# Substitution analysis of a minibinder against a bacterial DUF4440 protein

The starting design is a 66-residue minibinder that wraps around its target, a bacterial DUF4440 domain-containing protein.

Target sequence: MFKKYLGAASVLLAIASPGLLPAHAADSTDAKNAALVAQLTKLSDDWDAAIVRKDKAAIEANMAEDFRQIDGDGDLETKTSFVNGLVSDKLEIDPYKVEDFEIRLYGNVALLSGRTKMTGRYDGKPFKLHYRYIDIYAQRDGKWQIVSVQISRIPQQ

Starting binder sequence: MADIEDLTEDQRELYSLFGTIVDFYEEDDEDFDVDDFLNSDSSDDIRVWVYDEDGGEPILLRLPRR

The predicted pose of the binder on its target:
């Protein structure tokens, strides 16, 4: 029990009780990780909001120029083609939430994932989709931007 | 669920954008309750995994979303 807790929860203990330890380096590392998580979470939330309101400039600002997505046919979507799809007059996306949000940090690369229950209309026809996604961020020249996204449908009904 | 070969033009366009098939439905569909579909079933906590570039064991954090 104790060994499992310490092995699995040593980071949790450092976060829970940083003021009880004299190690400034441990506190500084935990604070940097928490700040990065808050930063990436805000970037992700702001991007979702920009997508709902069709703010093309805000959507593009969060995306890398070398962005690529693999579509359902295995073809590569570029930043321009992906954004044009999102801001199409045919597509209306209702405000949506992210559930089971998770961040995996690999230095200057971050994998953000979660589940979304999305509704909207396409050419006036209502649609729904429950999916799990991964948004891949890379930090370059001090800036985090999305370099790729992928979506997998979660079967319903 | 529709086969890829049977997608309508609108389904093909969304398939290209999302990378997966979406479900179109009728607003008066008795078999679909939008409010039930949208109900949350998860925690607000953020699970964070921090990986060492040198291949060490990852550190797991749980942070409140706010």
């Amino acid at each position: 029990m104790f060994k499992k807790y310490l092995g699995a929860a040593s980071v949790l203990l450092a976060i829970a009780s940083p003021g009880l330890l004299p190690a400034h380096a441990a506190d500084s590392t935990d604070a940097k990780n928490a700040a990065l998580v808050a930063q990436l979470t805000k970037l992700s939330d702001d991007w979702d909001a920009a997508i709902v309101r069709k703010d093309k400039a805000a959507i593009e600002a969060n995306m890398a120029e070398d962005f690529r997505q693999i579509d359902g046919d295995g073809d590569l979507e570029t930043k321009t083609s992906f954004v044009n799809g999102l801001v199409s007059d045919k597509l209306e996306i209702d405000p949506y939430k992210v559930e089971d949000f998770e961040i995996r940090l690999y230095g200057n690369v971050a994998l953000l994932s979660g589940r979304t229950k999305m509704t909207g209309r396409y050419d006036g026809k209502p649609f729904k989709l429950h999916y799990r996604y991964i948004d891949i961020y890379a930090q370059r020249d001090g800036k985090w931007q999305i370099v790729s996204v992928q979506i997998s449908r979660i079967p319903q009904q | 669920m529709a086969d890829i070969e049977d997608l309508t033009e609108d389904q093909r366009e969304l398939y290209s954008l999302f990378g997966t098939i979406v479900d179109f439905y009728e607003e008066d569909d008795e078999d679909f309750d939008v409010d039930d579909f949208l109900n949350s079933d998860s925690s607000d906590d953020i699970r964070v995994w921090v990986y060492d570039e040198d291949g060490g064991e990852p550190i797991l954090l749980r942070l409140p979303r706010r």

All structures and binding effects described here are computed; none is measured experimentally.

The binder's second helix sets Leu17 against a target helix and Phe18 against target Met118 and Phe127. The following loop runs along target Pro126 to Leu129, and the third helix meets target Lys117. The binder's first strand, Ile46 to Tyr51, pairs through its backbone with target Phe101, Ile103 and Leu105. Substitutions always refer to the binder, and each mutant is compared with the parent sequence, the best design up to that point.

## 1. L17K + Y25H + L63T

Binder Leu17 contacts target Phe82, Gly85 and Leu86, binder Tyr25 lies along target Pro126 to Lys128, and binder Leu63 touches target Val37. Relative to the parent sequence, predicted affinity is lowered. The mutant cannot be placed reliably, although polar groups plausibly suit these largely nonpolar sites poorly.

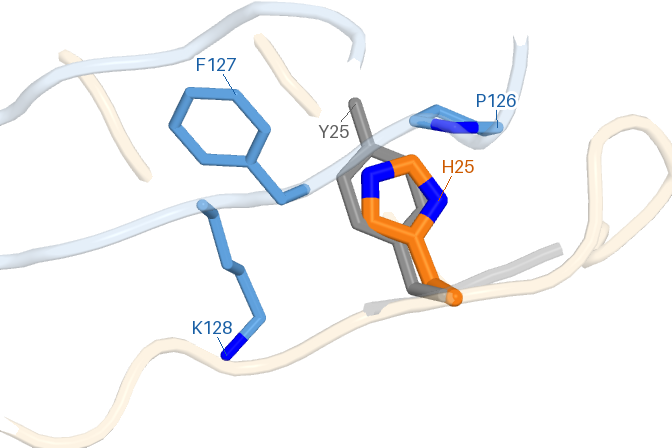
Y25H beside target Pro126, Phe127 and Lys128, with the old side chain gray, the new one orange and target residues blue. Each close-up shows one of several predicted models, with close polar atoms joined by dashes; only those that persist from model to model count as bonds in the text.

## 2. F18V + T20D + Y51E

Binder Phe18 rests on target Met118 and Phe127, binder Thr20 on target Leu129 and Arg153, and binder Tyr51 on target Arg104 and Tyr106. The substitutions reduce predicted binding. No dependable bound structure emerges; smaller or charged side chains may sacrifice packing, even with target arginines near the new acids.

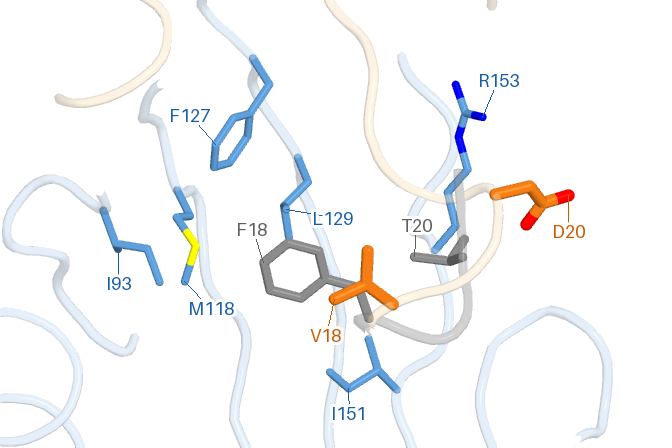
F18V and T20D with target Met118, Phe127, Leu129 and Arg153.

## 3. L17A + F18D + D45N

Binder Leu17 and Phe18 cover nonpolar target surface, whereas binder Asp45 only grazes target Phe101. This mutant is predicted to underperform the parent sequence. Its binding mode is uncertain, but stripping hydrophobic bulk from the second helix is a likely cause.

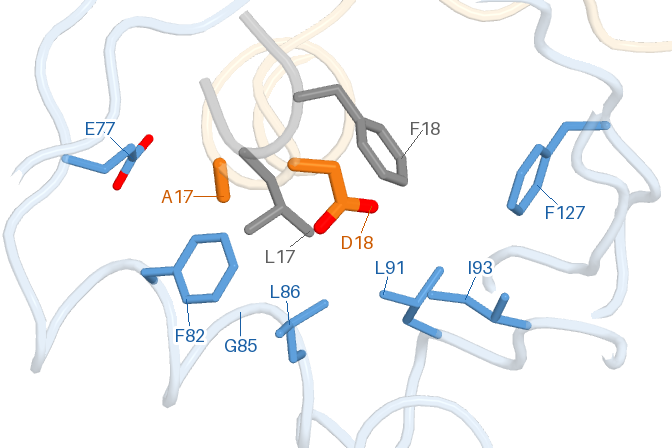
L17A and F18D with target Phe82, Leu86, Leu91 and Phe127.

## 4. M1E + S42D + I59K

Binder Met1 brushes target Arg153, binder Ser42 skims target Glu99, Asp100 and Arg115, and binder Ile59 has no stable partner. Computed affinity is raised, and this mutant becomes the parent sequence.

Binder Lys59 forms a salt bridge with target Asp30. Binder Asp42 contacts target Glu99 and hydrogen-bonds to the backbone of target Asp100 despite their like charges, while binder Glu1 makes no lasting contact. Binder Arg47 also gains a salt bridge to target Asp100. The added polar contacts may jointly explain the gain.

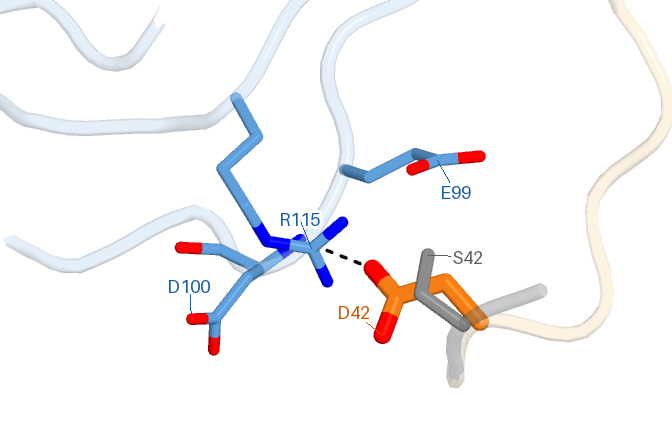
S42D with target Glu99, Asp100 and Arg115.

## 5. Y15T + R47Y + P64Y

Binder Tyr15 hydrogen-bonds to the backbone of target Gly72, binder Arg47 forms salt bridges with target Asp100 and Glu102, and binder Pro64 has no consistent contact. The substitutions sharply reduce modelled binding. The complex is poorly defined, but tyrosine cannot supply the positive charge that this acidic patch appears to favor.

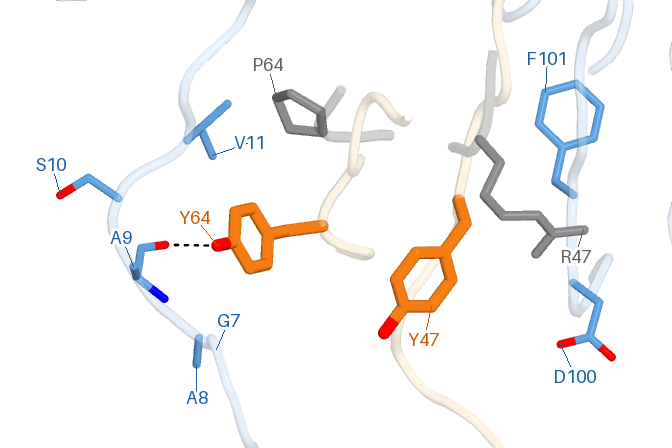
R47Y and P64Y with target Gly7 to Val11, Asp100 and Phe101.

## 6. T20V + S40V + W49Y

Binder Thr20 touches target Leu129 and Arg153, while binder Ser40 and Trp49 hydrogen-bond to target Glu99 and Glu102, respectively. The mutant is predicted to outperform the parent sequence and replaces it.

Binder Val20 extends its packing to target Ile151 and Ser152. Binder Val40 and Tyr49 give up those side-chain hydrogen bonds but retain their packing. Valine resembles threonine in shape without the hydroxyl, so a better match to the nonpolar surface at position 20 may contribute.

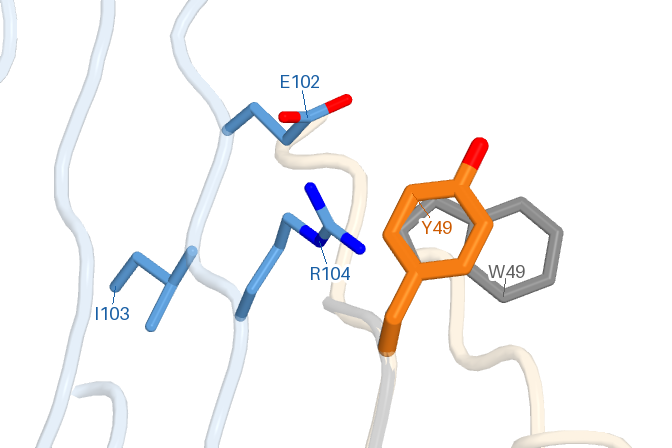
W49Y with target Glu102, Ile103 and Arg104.

## 7. V20Y + Y49K

Binder Val20 nestles against target Leu129 and Ile151 to Arg153, and binder Tyr49 lies across target Glu102 and Arg104. Predicted affinity is greatly lowered.

Binder Tyr20 reaches target His130 and Tyr131. Binder Lys49 loses the ring's packing, and its backbone pairs with target Phe101 and Ile103 instead of Ile103 and Leu105. This slip in strand register may be costly, although the bulk at position 20 could also matter.

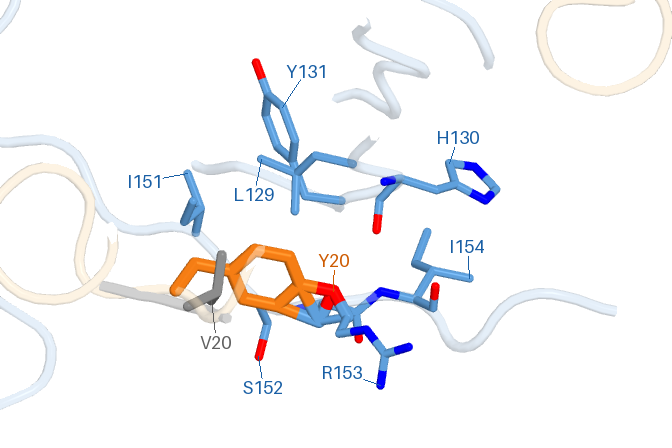
V20Y with target Leu129, His130, Tyr131, Ile151 and Arg153.

## 8. L17W + F18L

In the parent sequence, binder Leu17 packs only against target Gly85, and binder Phe18 contacts target Met118, Phe127 and Leu129. The pair boosts predicted binding and is carried forward.

Binder Trp17 spans target Phe82, Gly85, Leu86 and Leu91 and hydrogen-bonds to the backbone of that phenylalanine. Binder Leu18 now meets target Phe82 and Ile151, with its backbone bonded to target Gln69. The broad indole probably fills this hydrophobic patch more fully, with leucine fitting alongside.

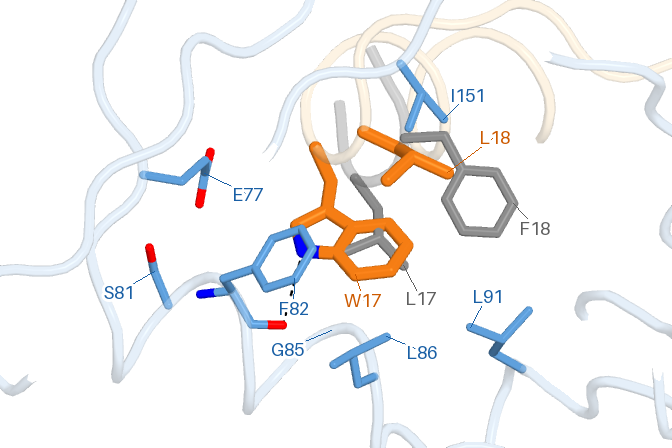
L17W and F18L with target Phe82, Gly85, Leu86, Leu91 and Ile151.

## 9. E1A + Y15F + F24V

Binder Glu1 now forms a salt bridge with target Arg153, binder Tyr15 hydrogen-bonds to target Gly72, and binder Phe24 sits among target Tyr122, Lys125 and Phe127. This mutant is predicted to underperform the parent sequence by a wide margin. It adopts no reliable orientation, and the loss of the charge, the hydroxyl or the aromatic ring could each be responsible.

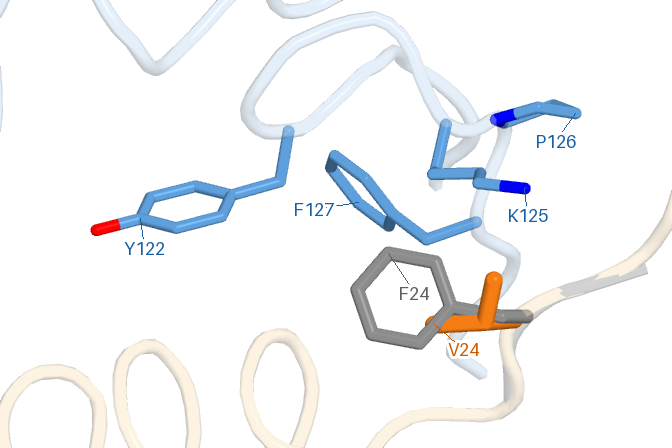
F24V with target Tyr122, Lys125, Pro126 and Phe127.

## 10. D10A + S16D + D23E

Binder Asp10 pairs with target Lys125 but lies near the like charge of target Asp123. Binder Ser16 hydrogen-bonds to target Asp73, and binder Asp23 forms salt bridges with target Lys128 and Arg153. Modelled affinity is raised, and all three substitutions enter the parent sequence.

Binder Ala10 still touches target Tyr122, binder Glu23 keeps only the bridge to target Lys128, and binder Asp16 sits close to the negative target Asp73. Relief of repulsion at position 10 may help, but the contacts do not readily explain the gain.

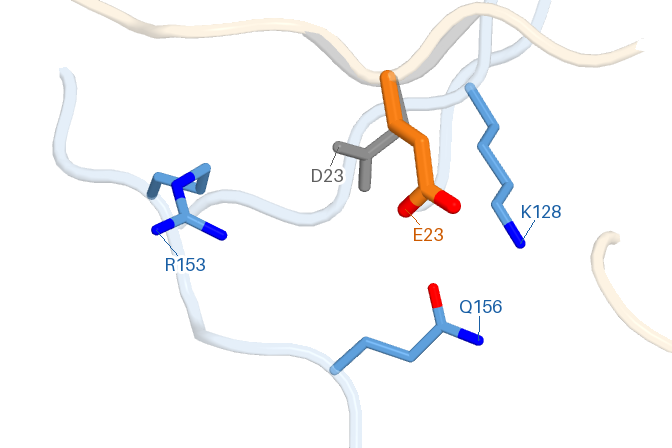
D23E with target Lys128, Arg153 and Gln156.

## 11. D16E + W17L + V40G

Binder Asp16 neighbors target Asp73, binder Trp17 covers the patch around target Phe82, and binder Val40 contacts target Lys97, Glu99 and Lys117. The substitutions strongly reduce computed binding.

Binder Glu16 remains near the same negative charge. Binder Leu17 falls short of target Leu86 and Leu91, binder Leu18 loses its packing, and binder Gly40 makes only glancing contact. Lost packing at separate sites, perhaps with added flexibility from glycine, could explain the large drop.

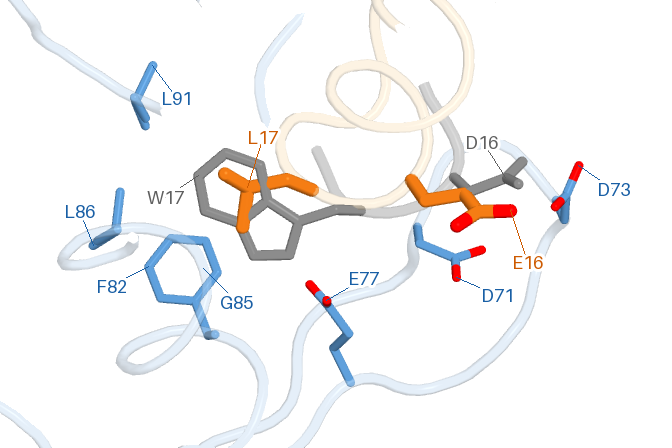
W17L and D16E with target Asp73, Phe82, Gly85, Leu86 and Leu91.

## 12. F37N + L38F + Y49A

Binder Phe37 lies against target Lys117, Thr119 and Lys128, binder Leu38 against target Thr119, and binder Tyr49 against target Glu102 and Arg104. The mutant falls far below the parent sequence in predicted binding.

Binder Asn37 has no persistent contact, binder Phe38 merely brushes target Glu99, and binder Ala49 retains only backbone pairing. The lost rings probably serve to cover the aliphatic stems of the target's charged side chains.

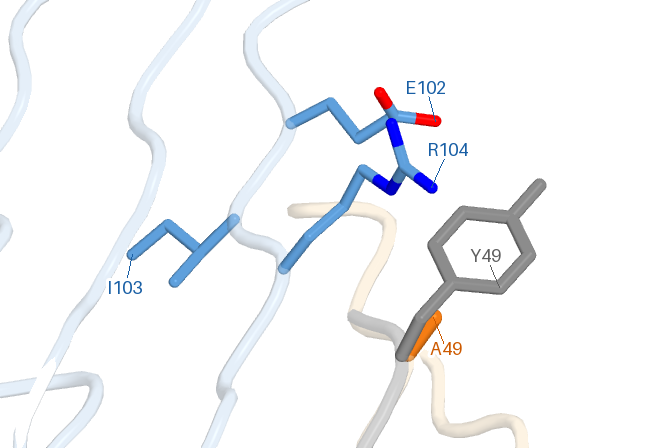
Y49A with target Glu102, Ile103 and Arg104.

## 13. V40S + K59R

Binder Val40 touches target Lys97, Glu99 and Lys117, and binder Lys59 pairs with target Asp30. Expected affinity is lowered.

Binder Arg59 preserves the salt bridge, whereas binder Ser40 hydrogen-bonds to target Glu99 but no longer packs against the lysines. This suggests that nonpolar packing is worth more than a hydrogen bond at position 40, though neither substitution is tested alone.

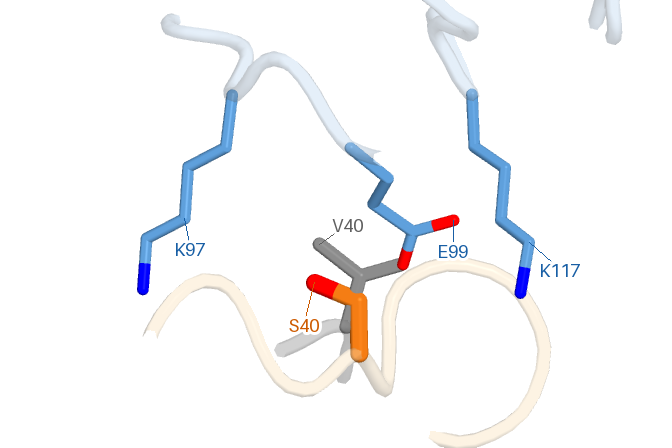
V40S with target Lys97, Glu99 and Lys117.

## 14. W17L + Y49W

Both substitutions restore starting residues, replacing binder Trp17 on the patch around target Phe82 and binder Tyr49 over target Glu102 and Arg104. Together they reduce predicted binding.

Binder Trp49 reproduces the tyrosine's contacts, but binder Leu17 retains only target Gly85, and binder Leu18 loses target Gln69, Phe82 and Ile151. Position 17 is therefore the likelier cause.

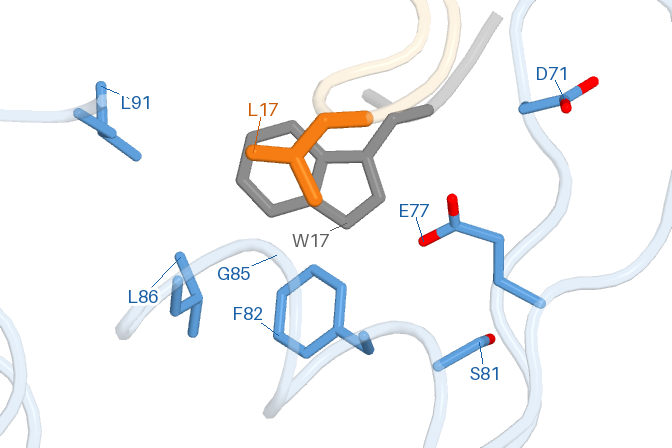
W17L with target Phe82, Gly85, Leu86 and Leu91.

## 15. W17L + I21P

Binder Trp17 reaches from target Phe82 to Leu91, while binder Ile21 lightly touches target Leu129 and Arg153. This mutant is computed to underperform the parent sequence.

Binder Pro21 is similarly peripheral. Binder Leu17 meets only target Phe82 and Gly85, and binder Leu18 again loses its contacts. That loss accompanies every W17L mutant, suggesting that tryptophan also helps seat its neighbor.

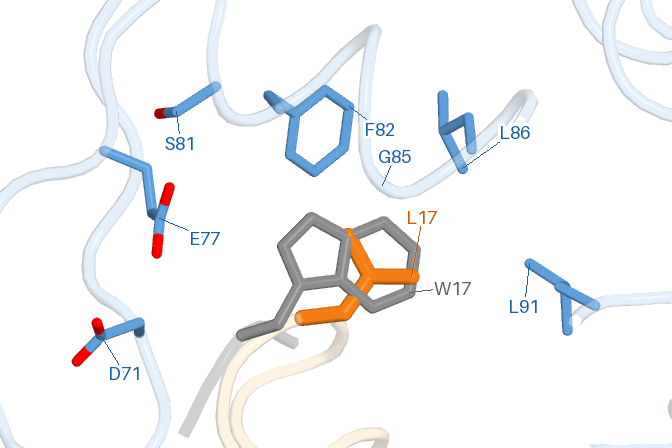
W17L with target Ser81, Phe82, Gly85, Leu86 and Leu91.

## 16. V40D + R47S + D54E

Binder Val40 contacts target Lys97, Glu99 and Lys117, binder Arg47 pairs with target Asp100 and Glu102, and binder Asp54 lacks a stable partner. Predicted affinity is greatly lowered.

Binder Ser47 keeps the backbone pairing without the salt bridges, binder Asp40 places a negative charge beside target Glu99, and binder Glu54 remains unengaged. The changes at 40 and 47 probably both worsen the charge match with this acidic strand.

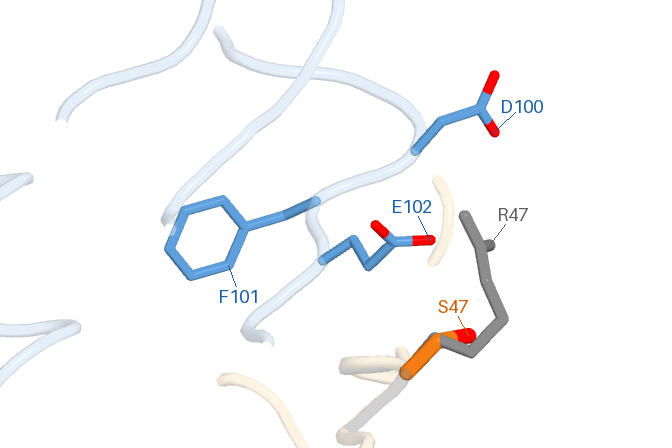
R47S with target Asp100, Phe101 and Glu102.

## The resulting design

Mutant 10 is the best overall, with far better predicted binding than the starting design. It carries M1E + D10A + S16D + L17W + F18L + T20V + D23E + S40V + S42D + W49Y + I59K.

Final binder sequence: EADIEDLTEAQRELYDWLGVIVEFYEEDDEDFDVDDFLNVDDSDDIRVYVYDEDGGEPKLLRLPRR

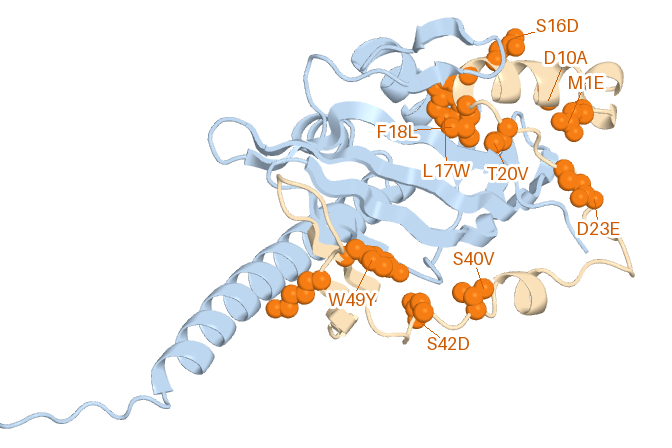
The final complex, with the target pale blue, the binder pale orange and side chains that differ from the start as orange spheres.

## What the target favors

Because every mutant combines substitutions, preferences at single positions are inferences. On the hydrophobic surface formed by target Phe82, Leu86, Leu91, Leu129 and Ile151, the predictions favor a large aromatic at binder position 17, leucine at 18 and a compact nonpolar residue at 20. They also favor retaining binder Tyr15 against target Gly72, and binder Phe24, Tyr25 and Phe37 over the target strands around Lys117 to Lys128.

Along target Glu99 to Tyr106, the predictions favor backbone pairing supported by side chains: a positive charge at binder position 47 and aromatics at 49 and 51, with valine nearby at 40. A lysine at binder position 59 complements target Asp30.

The predictions argue against shrinking binder Trp17 or the other interface rings, placing charges on the hydrophobic surface, and removing the arginine that faces the target's acidic strand.